# A nanobody against a virulence factor domain-containing protein

The starting design is a 126-residue nanobody that sits across strands and helices of its target, a virulence factor domain-containing protein from Pseudomonadota.

Target sequence: MAALTIVSWRGIPAQVIVKQGRKSAKVLLSPRFQHAIDRAAMRAGKGGSEAYMADWQRGAPRECGDDLQAEAEAEAARIEARFDDEALKRLVRQKGLACPA

Starting design: QVQLQESGGGLVQPGGSLRLSCAASGFTFSLELMYWVRQAPEKGLEWVSTIGWYGETKYYKDSVKGRFTVSRDNAKNTLYLQMNSLKPEDAAQYYCAKSDFEDSDSPFGADAIGYRGQGTQVTVSS

Computed backbone of the complex, before any changes:
Amino acid sequence: MAALTIVSWRGIPAQVIVKQGRKSAKVLLSPRFQHAIDRAAMRAGKGGSEAYMADWQRGAPRECGDDLQAEAEAEAARIEARFDDEALKRLVRQKGLACPA
Amino acid sequence: QVQLQESGGGLVQPGGSLRLSCAASGFTFSLELMYWVRQAPEKGLEWVSTIGWYGETKYYKDSVKGRFTVSRDNAKNTLYLQMNSLKPEDAAQYYCAKSDFEDSDSPFGADAIGYRGQGTQVTVSS
């Protein structure tokens, strides 16, 4: 049984990691996510300080299937579809902060 | 099995330049954020610069911005720091480091710094 984790800067995803024991698969999201993180960090005033580094986080792990690469790729594809350019622009305007539930 | 080896340090005069290199092995280099930290006797461990996975995104501590340039060559598994206009306050042991998003709740905290090399010394004296 494997565990899937999304790596984000605040609310902006960047990488999907699927891990099972000593094995792992990682999938980077397309460059537009890193660009959104950069813009959000600049708006938050964190572009020149160690504070930028502190806002990287791992999401809560969730169970997934045993094909680590396929699971990571499937989740990355869902994230790519969910976060279109308008969604990323909203996150940038919010300094990377997602709306509270 | 993660190995990071820094090189390129030395003694320079104020205003001089050095280019640091960091050879990486034991992990998939292109999938990791890479960063430089330094340790001077009076300041402890200090973040200097971070470079994103694609080599386009570069962040710098304000005191080095405009003087230092971080870069990476993912085909050669190598991280670089070009240091120009060096000042006495830049003298330190310089370390490269990688992110630890797989195993650490604080991928850039004290635990993440455990994934760094032995360092290379930069000395600036008149």
């Amino acid at each position: 049984m494997a565990a899937l984790t999304i790596v984000s800067w605040r609310g902006i995803p960047a990488q999907v990691i699927v891990k099972q024991g000593r094995k792992s698969a990682k999938v980077l999201l397309s460059p537009r996510f890193q660009h959104a993180i950069d813009r959000a960090a600049m708006r938050a005033g964190k572009g020149g300080s160690e504070a930028y580094m502190a806002d990287w986080q791992r999401g809560a792990p969730r169970e997934c299937g045993d094909d680590l690469q396929a699971e990571a790729e499937a989740e990355a594809a869902r994230i790519e579809a969910r976060f279109d350019d308008e969604a990323l622009k909203r996150l940038v305007r919010q300094k990377g902060l997602a709306c509270p539930a | 099995q993660v190995q990071l080896q820094e090189s390129g340090g030395g003694l320079v005069q104020p205003g001089g330049s050095l280019r640091l290199s960091c050879a990486a092995s034991g992990f998939t280099f292109s999938l990791e954020l890479m960063y430089w930290v330094r340790q001077a006797p009076e300041k402890g461990l200090e973040w200097v610069s971070t470079i994103g996975w694609y080599g386009e995104t570069k962040y710098y501590k304000d005191s080095v911005k405009g003087r230092f340039t971080v870069s990476r060559d993912n085909a050669k598994n190598t991280l670089y720091l070009q240091m120009n206009s060096l000042k006495p306050e830049d003298a330190a042991q310089y370390y490269c480091a990688k992110s630890d998003f797989e195993d650490s709740d604080s991928p850039f905290g004290a635990d993440a710094i455990g994934y760094r090399g032995q360092g290379t010394q930069v000395t600036v004296s008149s």

Every structure and every verdict on binding here comes from computation, not measurement. Residues are numbered sequentially along each chain, without an antibody numbering scheme.

In the binder's CDR1, L31 and E32 meet target K26. In CDR2, W53 and Y54 lie against target L28, while T57 and Y59 reach the helix carrying target D38. CDR3 sets F101 and F108 against target W56, and its acidic E102, D103 and D105 pair with target K26, K19 and R58, respectively.

Each trial mutates the template, meaning the best design so far.

## Trial 1: D105E and F108K

So if I introduce D105E and F108K, does binding go down?

Prediction: Yes, it drops, and the template stays. In CDR3, F108 rests on target M53 and W56, whereas lysine only grazes M53 and A54. The longer E105 loses the salt bridge to target R58. A charge probably suits that hydrophobic patch poorly, though either mutation could be responsible.

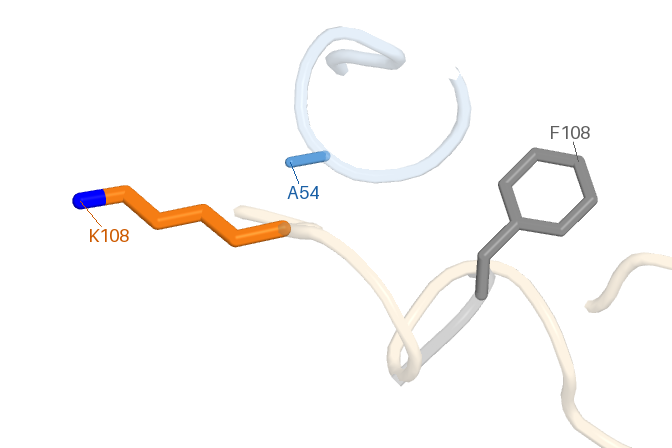
F108K near target A54, with the old binder laid onto the new pose; in close-ups, old side chains are gray, new ones orange and target residues blue. In every panel, a dashed line is a polar contact in that particular model; only those that persist from model to model count as bonds in the text.

## Trial 2: S30T, L31I and P107Y

With S30T, L31I and P107Y, would you call the result a stronger or weaker binder?

Prediction: Much weaker, and none is kept. In the template, L31 of CDR1 lies against target K26 and L28, while binder S30 and P107 make only glancing contact. The variant cannot be placed reliably on the target, so its contacts offer no explanation.

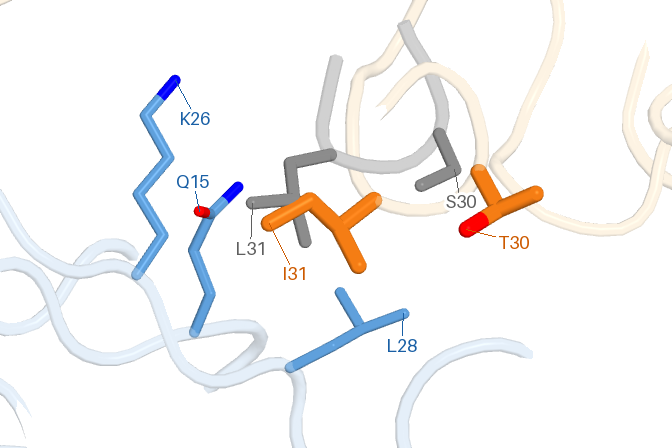
L31I and S30T beside target Q15, K26 and L28.

## Trial 3: L31D and E102V

Imagine the template changed only by L31D and E102V. How would its affinity compare?

Prediction: Lower, so the template stands. Aspartate gives up leucine's packing against target K26 and L28 and its backbone hydrogen bond to Q15. In CDR3, valine still reaches target I17 but cannot reproduce glutamate's hydrogen bond to S24 or salt bridge to K26. Both losses plausibly loosen the hold on these strands.

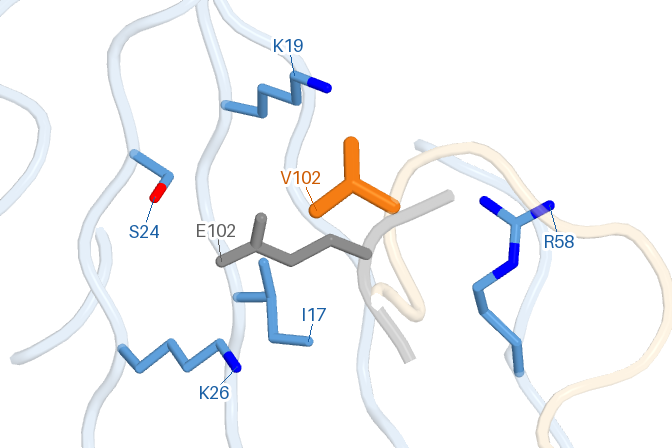
E102V among target I17, K19, S24, K26 and R58.

## Trial 4: Y54A and F108I

Does the variant with Y54A and F108I outperform the template at binding?

Prediction: No, it underperforms and is set aside. Binder Y54 covers target L28 and P31 and hydrogen bonds to the L29 backbone; alanine makes no lasting contact. Binder I108 only skims target M53 and leaves W56. Removing these rings probably sacrifices buried hydrophobic surface.

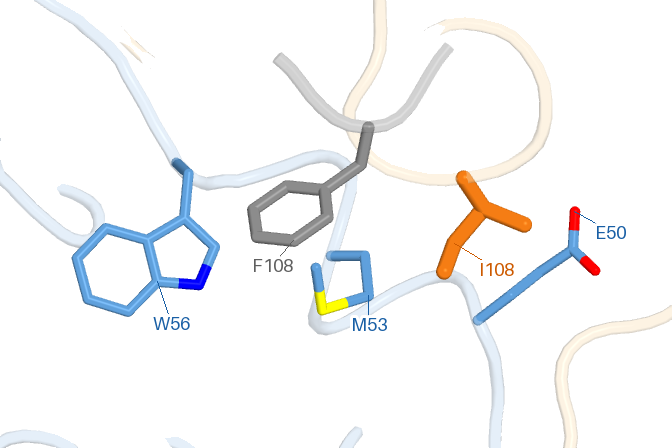
F108I with target E50, M53 and W56.

## Trial 5: E32Q, S104Q and F108M

If I make E32Q, S104Q and F108M, does binding fall?

Prediction: Yes, it falls, and we keep the template. Neutral Q32 forfeits the salt bridge to target K26. Binder M108 stays on target W56 but trades M53 for Q57 and R58, and binder Q104 reaches target P61. CDR3 also gains backbone hydrogen bonds, apparently too little to offset the losses, which include its salt bridge to target K19.

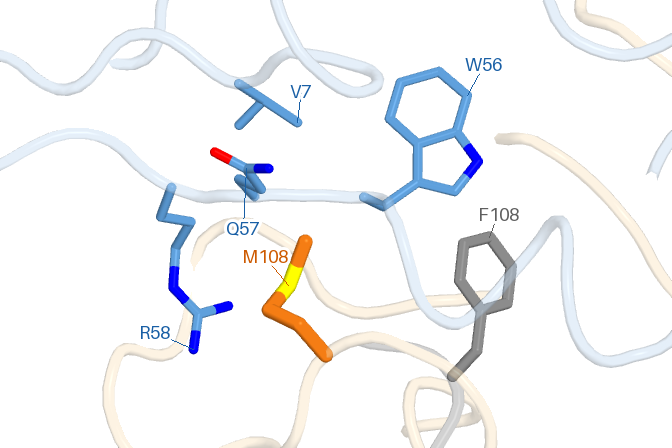
F108M near target V7, W56, Q57 and R58, with the old binder laid onto the new pose.

## Trial 6: L33F and Y59D

Would L33F with Y59D give a stronger or weaker binder?

Prediction: Far weaker, so both are dropped. In the template, L33 touches target W56, and Y59 hydrogen bonds to target D38 while leaning on G47 and Y52. No dependable pose emerges for the variant. Aspartate might repel target D38, or phenylalanine might crowd W56, but both ideas are conjecture.

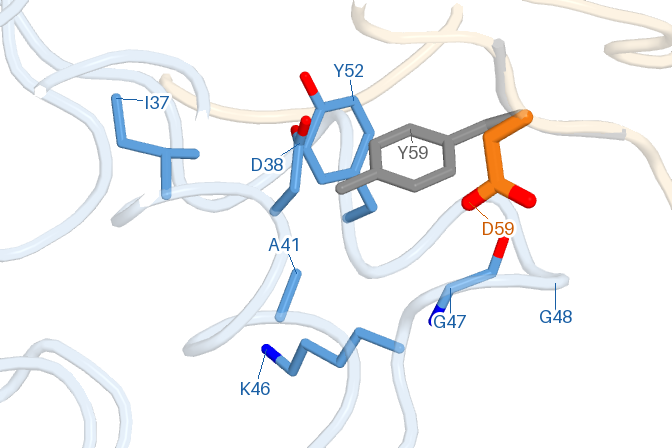
Y59D near target D38, G47 and Y52, with the variant laid onto the earlier design's pose.

## Trial 7: S30W and Y54M

Picture a version differing only by S30W and Y54M. Where does its affinity land?

Prediction: Far below that of the template, which stays. Binder S30, which just brushes target L28, becomes very bulky, and position 54 loses the ring that covers target L28 and P31. Either could disturb the fit, but the variant's placement is too uncertain to tell.

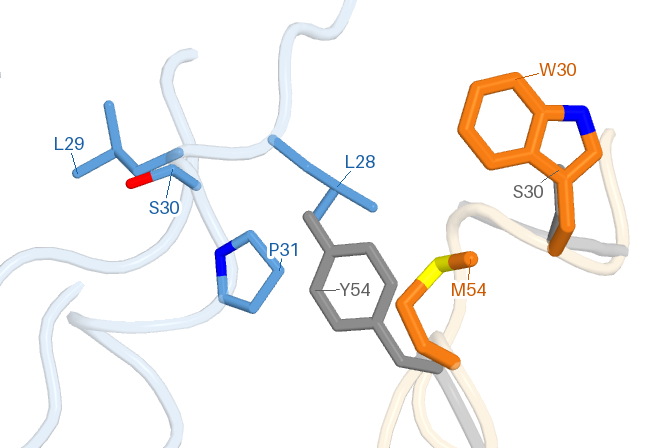
Y54M and S30W near target L28, L29 and P31, with the variant laid onto the earlier design's pose.

## Trial 8: S104T and P107G

Do S104T and P107G together beat the template?

Prediction: No, the designs perform alike, and the template is retained. Glycine gives up proline's faint contact with target W56, and T104 loses the backbone hydrogen bond to target R58. CDR3's salt bridges to target K19 and R58 also go, but binder D100, D103 and S106 gain backbone hydrogen bonds to R58, which may compensate.

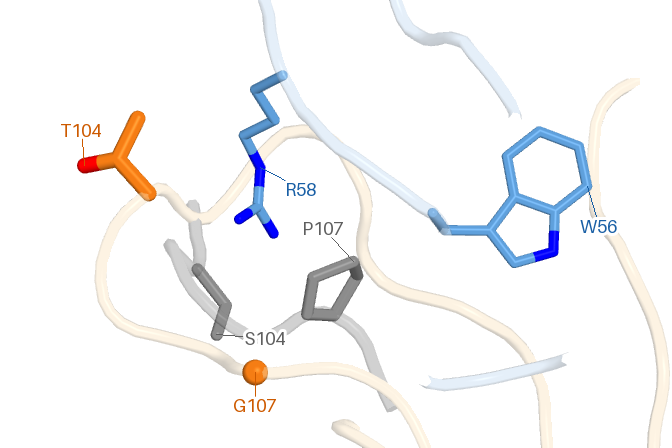
S104T and P107G beside target W56 and R58.

## Trial 9: F101I and S104N

Suppose I introduce F101I and S104N. Does binding go down?

Prediction: Yes, sharply, and neither is carried forward. The template's F101 lies against target V7 and W56, and both mutated positions make backbone hydrogen bonds to target R58. The ring may anchor CDR3, but without a trustworthy pose for the variant, that remains an inference.

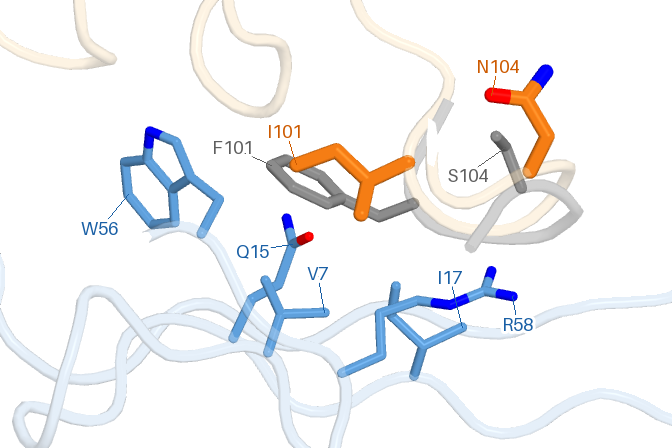
F101I and S104N with target V7, Q15, I17, W56 and R58.

## Trial 10: W53Y and E56G

If W53Y and E56G are made, is the binder stronger or weaker?

Prediction: Neither; it is comparable, and the template stays. In CDR2, W53 spans target A14, L28, Q34 and W56, while the smaller tyrosine settles on Q15 and L28. Glycine removes the hydrogen bond to target H35. That bond seems dispensable, and another aromatic appears tolerable at 53 in this pairing.

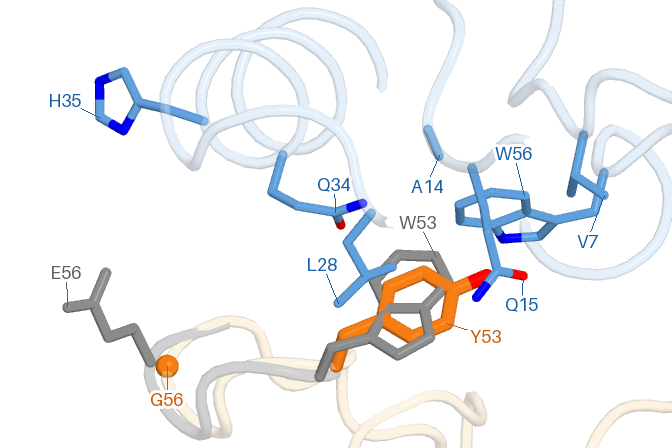
W53Y and E56G among target A14, Q15, L28, Q34, H35 and W56.

## Trial 11: L31T and D103Q

Imagine changing only L31T and D103Q. How does affinity compare?

Prediction: It is lower, so we discard both. Binder T31 keeps target L28 but loses the packing on K26 and the backbone hydrogen bond to Q15. Binder Q103 loses the salt bridge to target K19 and finds no stable replacement. The trial cannot separate these costs.

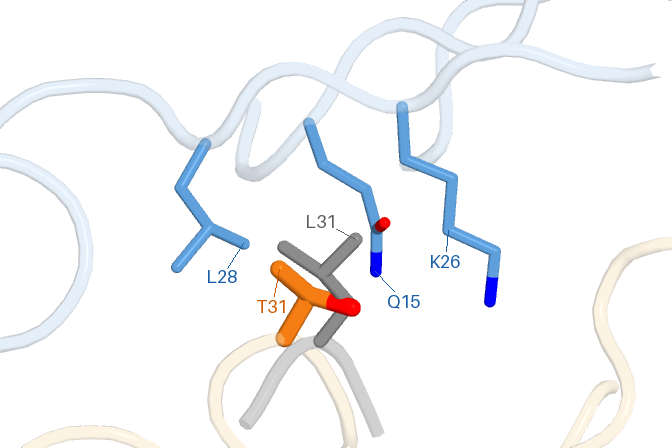
L31T beside target Q15, K26 and L28.

## Trial 12: L33M and Y54F

Does the variant with L33M and Y54F outperform the template?

Prediction: Yes, it does, and it becomes the template. Binder M33 meets target W56 as leucine does. Binder F54, lacking the hydroxyl, loses the hydrogen bond to the target's L29 backbone, but keeps L28 and P31 and adds Q34. This suggests that the ring matters more than its hydroxyl, although flexible methionine may also contribute.

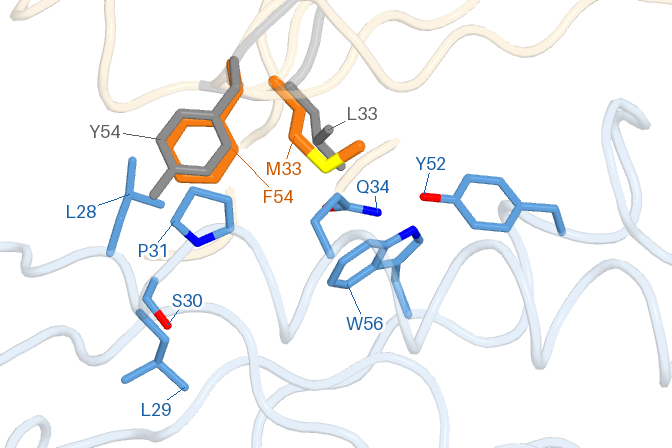
Y54F and L33M with target L28, L29, P31, Q34 and W56.

## Trial 13: T50F, D103N and A110V

So if I now add T50F, D103N and A110V, does binding go down?

Prediction: No, it goes up, and all three join the template. In CDR2, T50 meets only target M53, whereas F50 also reaches Y52. Binder N103 holds target K19 through a hydrogen bond in place of a salt bridge, and position 110 has no persistent contact before or after. Extra aromatic packing is a plausible cause, though it is not isolated here.

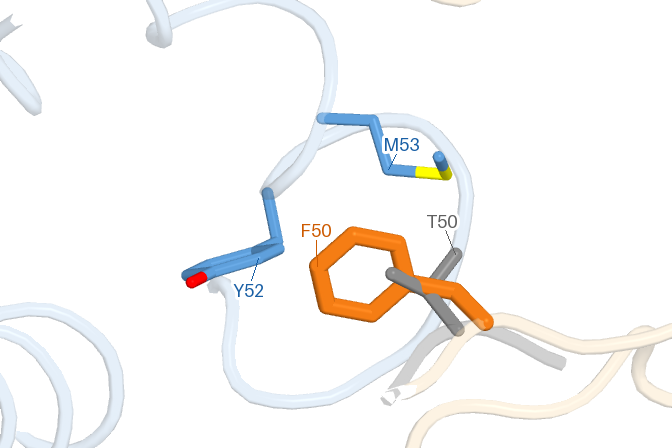
T50F beside target Y52 and M53.

## Trial 14: S30L and T57Y

With S30L and T57Y, would you expect a stronger or weaker binder?

Prediction: Weaker, leaving the template unchanged. Binder T57 hydrogen bonds to target Q34 and D38. Tyrosine lies along the same helix but bonds to H35 instead, and binder E56 loses its own bond there. Binder L30, like serine, hardly meets target L28. Compact threonine may suit the helix better, though the contacts give no clear verdict.

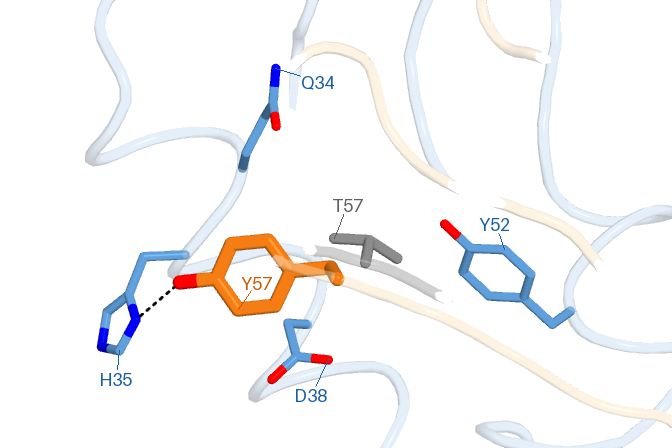
T57Y with target Q34, H35, D38 and Y52.

## Trial 15: L31D, W53Y and N103Q

Consider a version differing only by L31D, W53Y and N103Q. How would its affinity compare?

Prediction: Much lower, and the template stands. Binder D31 retains only marginal contact with target Q15, K26 and L28. Binder Y53 hydrogen bonds to target Q15 but leaves A14 and W56, and binder Q103 loses the bond to target K19. Since W53Y is tolerated in trial 10, suspicion leans toward the other mutations, though the template has changed since then.

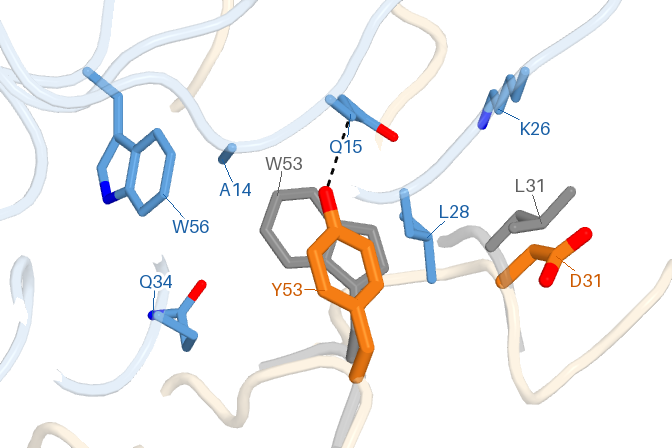
W53Y and L31D among target A14, Q15, K26, L28, Q34 and W56.

## Trial 16: F50T and E102D

Does the variant with F50T and E102D bind better than the template?

Prediction: No, it underperforms badly and is dropped. Threonine at 50 surrenders target Y52. Aspartate at 102 preserves the salt bridge to target K26 but, being a carbon shorter, misses I17 and S24. Reach may matter alongside charge, although losing the ring at 50 could account for much of the decline.

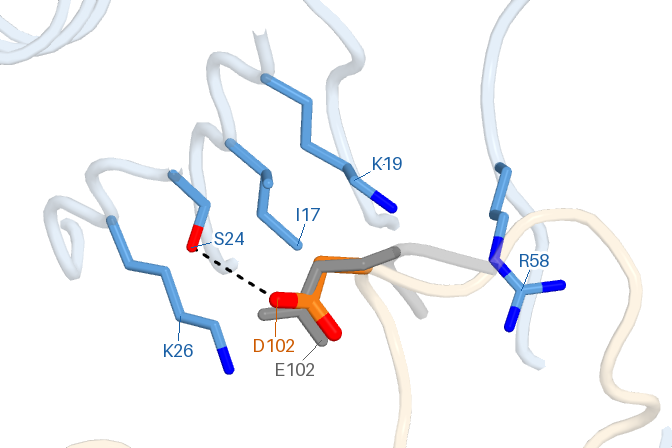
E102D among target I17, K19, S24, K26 and R58.

## Trial 17: T57R and E102W

If I put in T57R and E102W, does binding drop?

Prediction: Yes, steeply, so neither stays. Binder R57 forms a salt bridge with target D38 but loses the hydrogen bond to Q34. Binder W102 spreads over target A3, L4, T5, I17, K19 and P61 while abandoning S24 and K26. Binder F54 and F101 also slip off target P31 and W56, respectively. Broad new contact apparently cannot replace the specific fit.

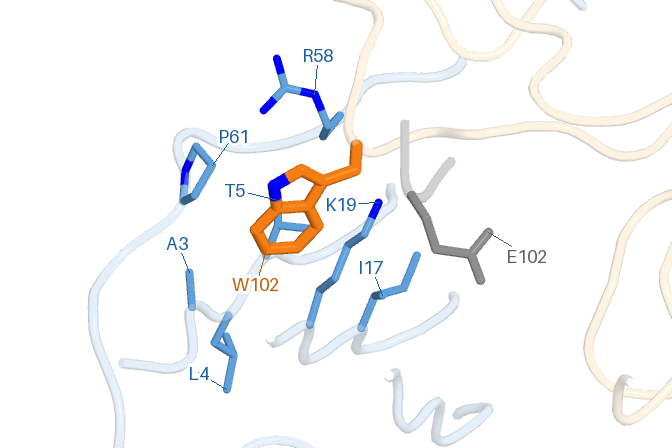
E102W with target A3, L4, T5, I17, K19, R58 and P61.

## Trial 18: N103D and S104F

Would you call the binder with N103D and S104F stronger or weaker?

Prediction: Weaker, and the template holds. Binder D103 makes a backbone hydrogen bond to target R58, losing the bond to K19 without recovering the earlier salt bridge. Binder S104 only grazes target R58, whereas phenylalanine reaches A3, T5, I17, K19 and P61. The ring may compete for space around target K19.

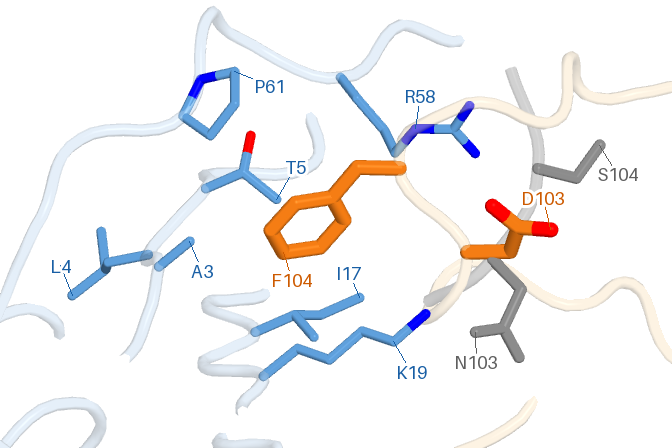
S104F and N103D near target A3, T5, I17, K19, R58 and P61, with the old binder laid onto the new pose.

## Trial 19: S30G and P107G

Imagine the template with only S30G and P107G added. How would its affinity compare?

Prediction: Higher, and this becomes the template. Binder position 30 still just brushes target L28, and 107 still has no regular contact, so local contacts do not explain the gain. Elsewhere, binder W53 gains a hydrogen bond to target Q34 and binder D105 settles against target R58, while the bond to target H35 goes. Glycine's backbone freedom may let the loops adjust.

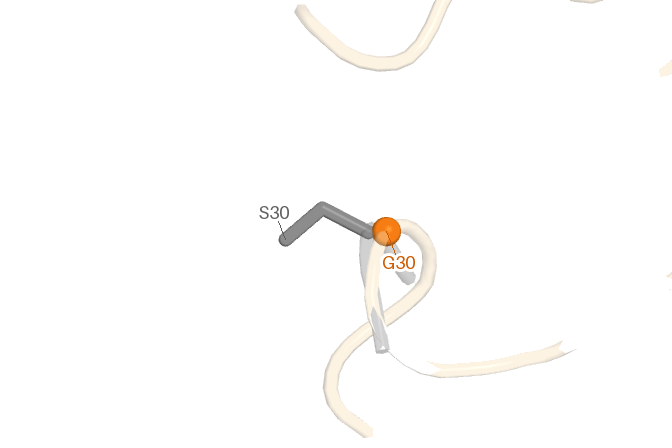
S30G, with no target residue close enough to be drawn.

## The resulting design

The best design overall comes from trial 19. It carries S30G, L33M, T50F, Y54F, D103N, P107G and A110V, and is predicted to bind far better than the start.

Final sequence: QVQLQESGGGLVQPGGSLRLSCAASGFTFGLEMMYWVRQAPEKGLEWVSFIGWFGETKYYKDSVKGRFTVSRDNAKNTLYLQMNSLKPEDAAQYYCAKSDFENSDSGFGVDAIGYRGQGTQVTVSS

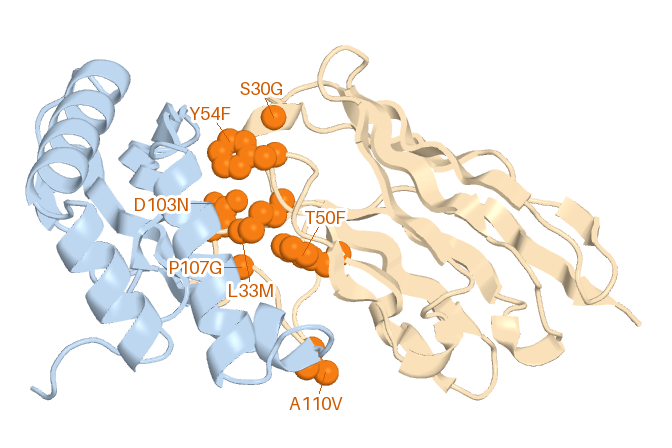
The whole final complex, with the target pale blue, the binder pale orange and side chains that differ from the start as orange spheres.

## What does this target want from a binder?

Because mutations always come in groups here, preferences at single positions are inferences. The predictions favor hydrophobic cover over target Y52, M53 and W56, supplied by binder M33 and the rings of F50, F101 and F108. Around target L28, they favor leucine at binder position 31 and aromatics at 53 and 54.

Among polar contacts, they favor binder E32 and E102 against target K26, with E102 long enough to reach target S24 too. Binder T57 suits target Q34 and D38, binder N103 suits target K19, and binder D105 and the CDR3 backbone hold target R58. Glycines at binder positions 30 and 107 are favored as a pair.

The predictions argue against larger side chains at binder position 30, polar ones at 31, aspartate in place of Y59, and loss of the rings at 50, 54, 101 or 108. They also discourage bulk at 57, 102 or 104, even where it touches more of the target.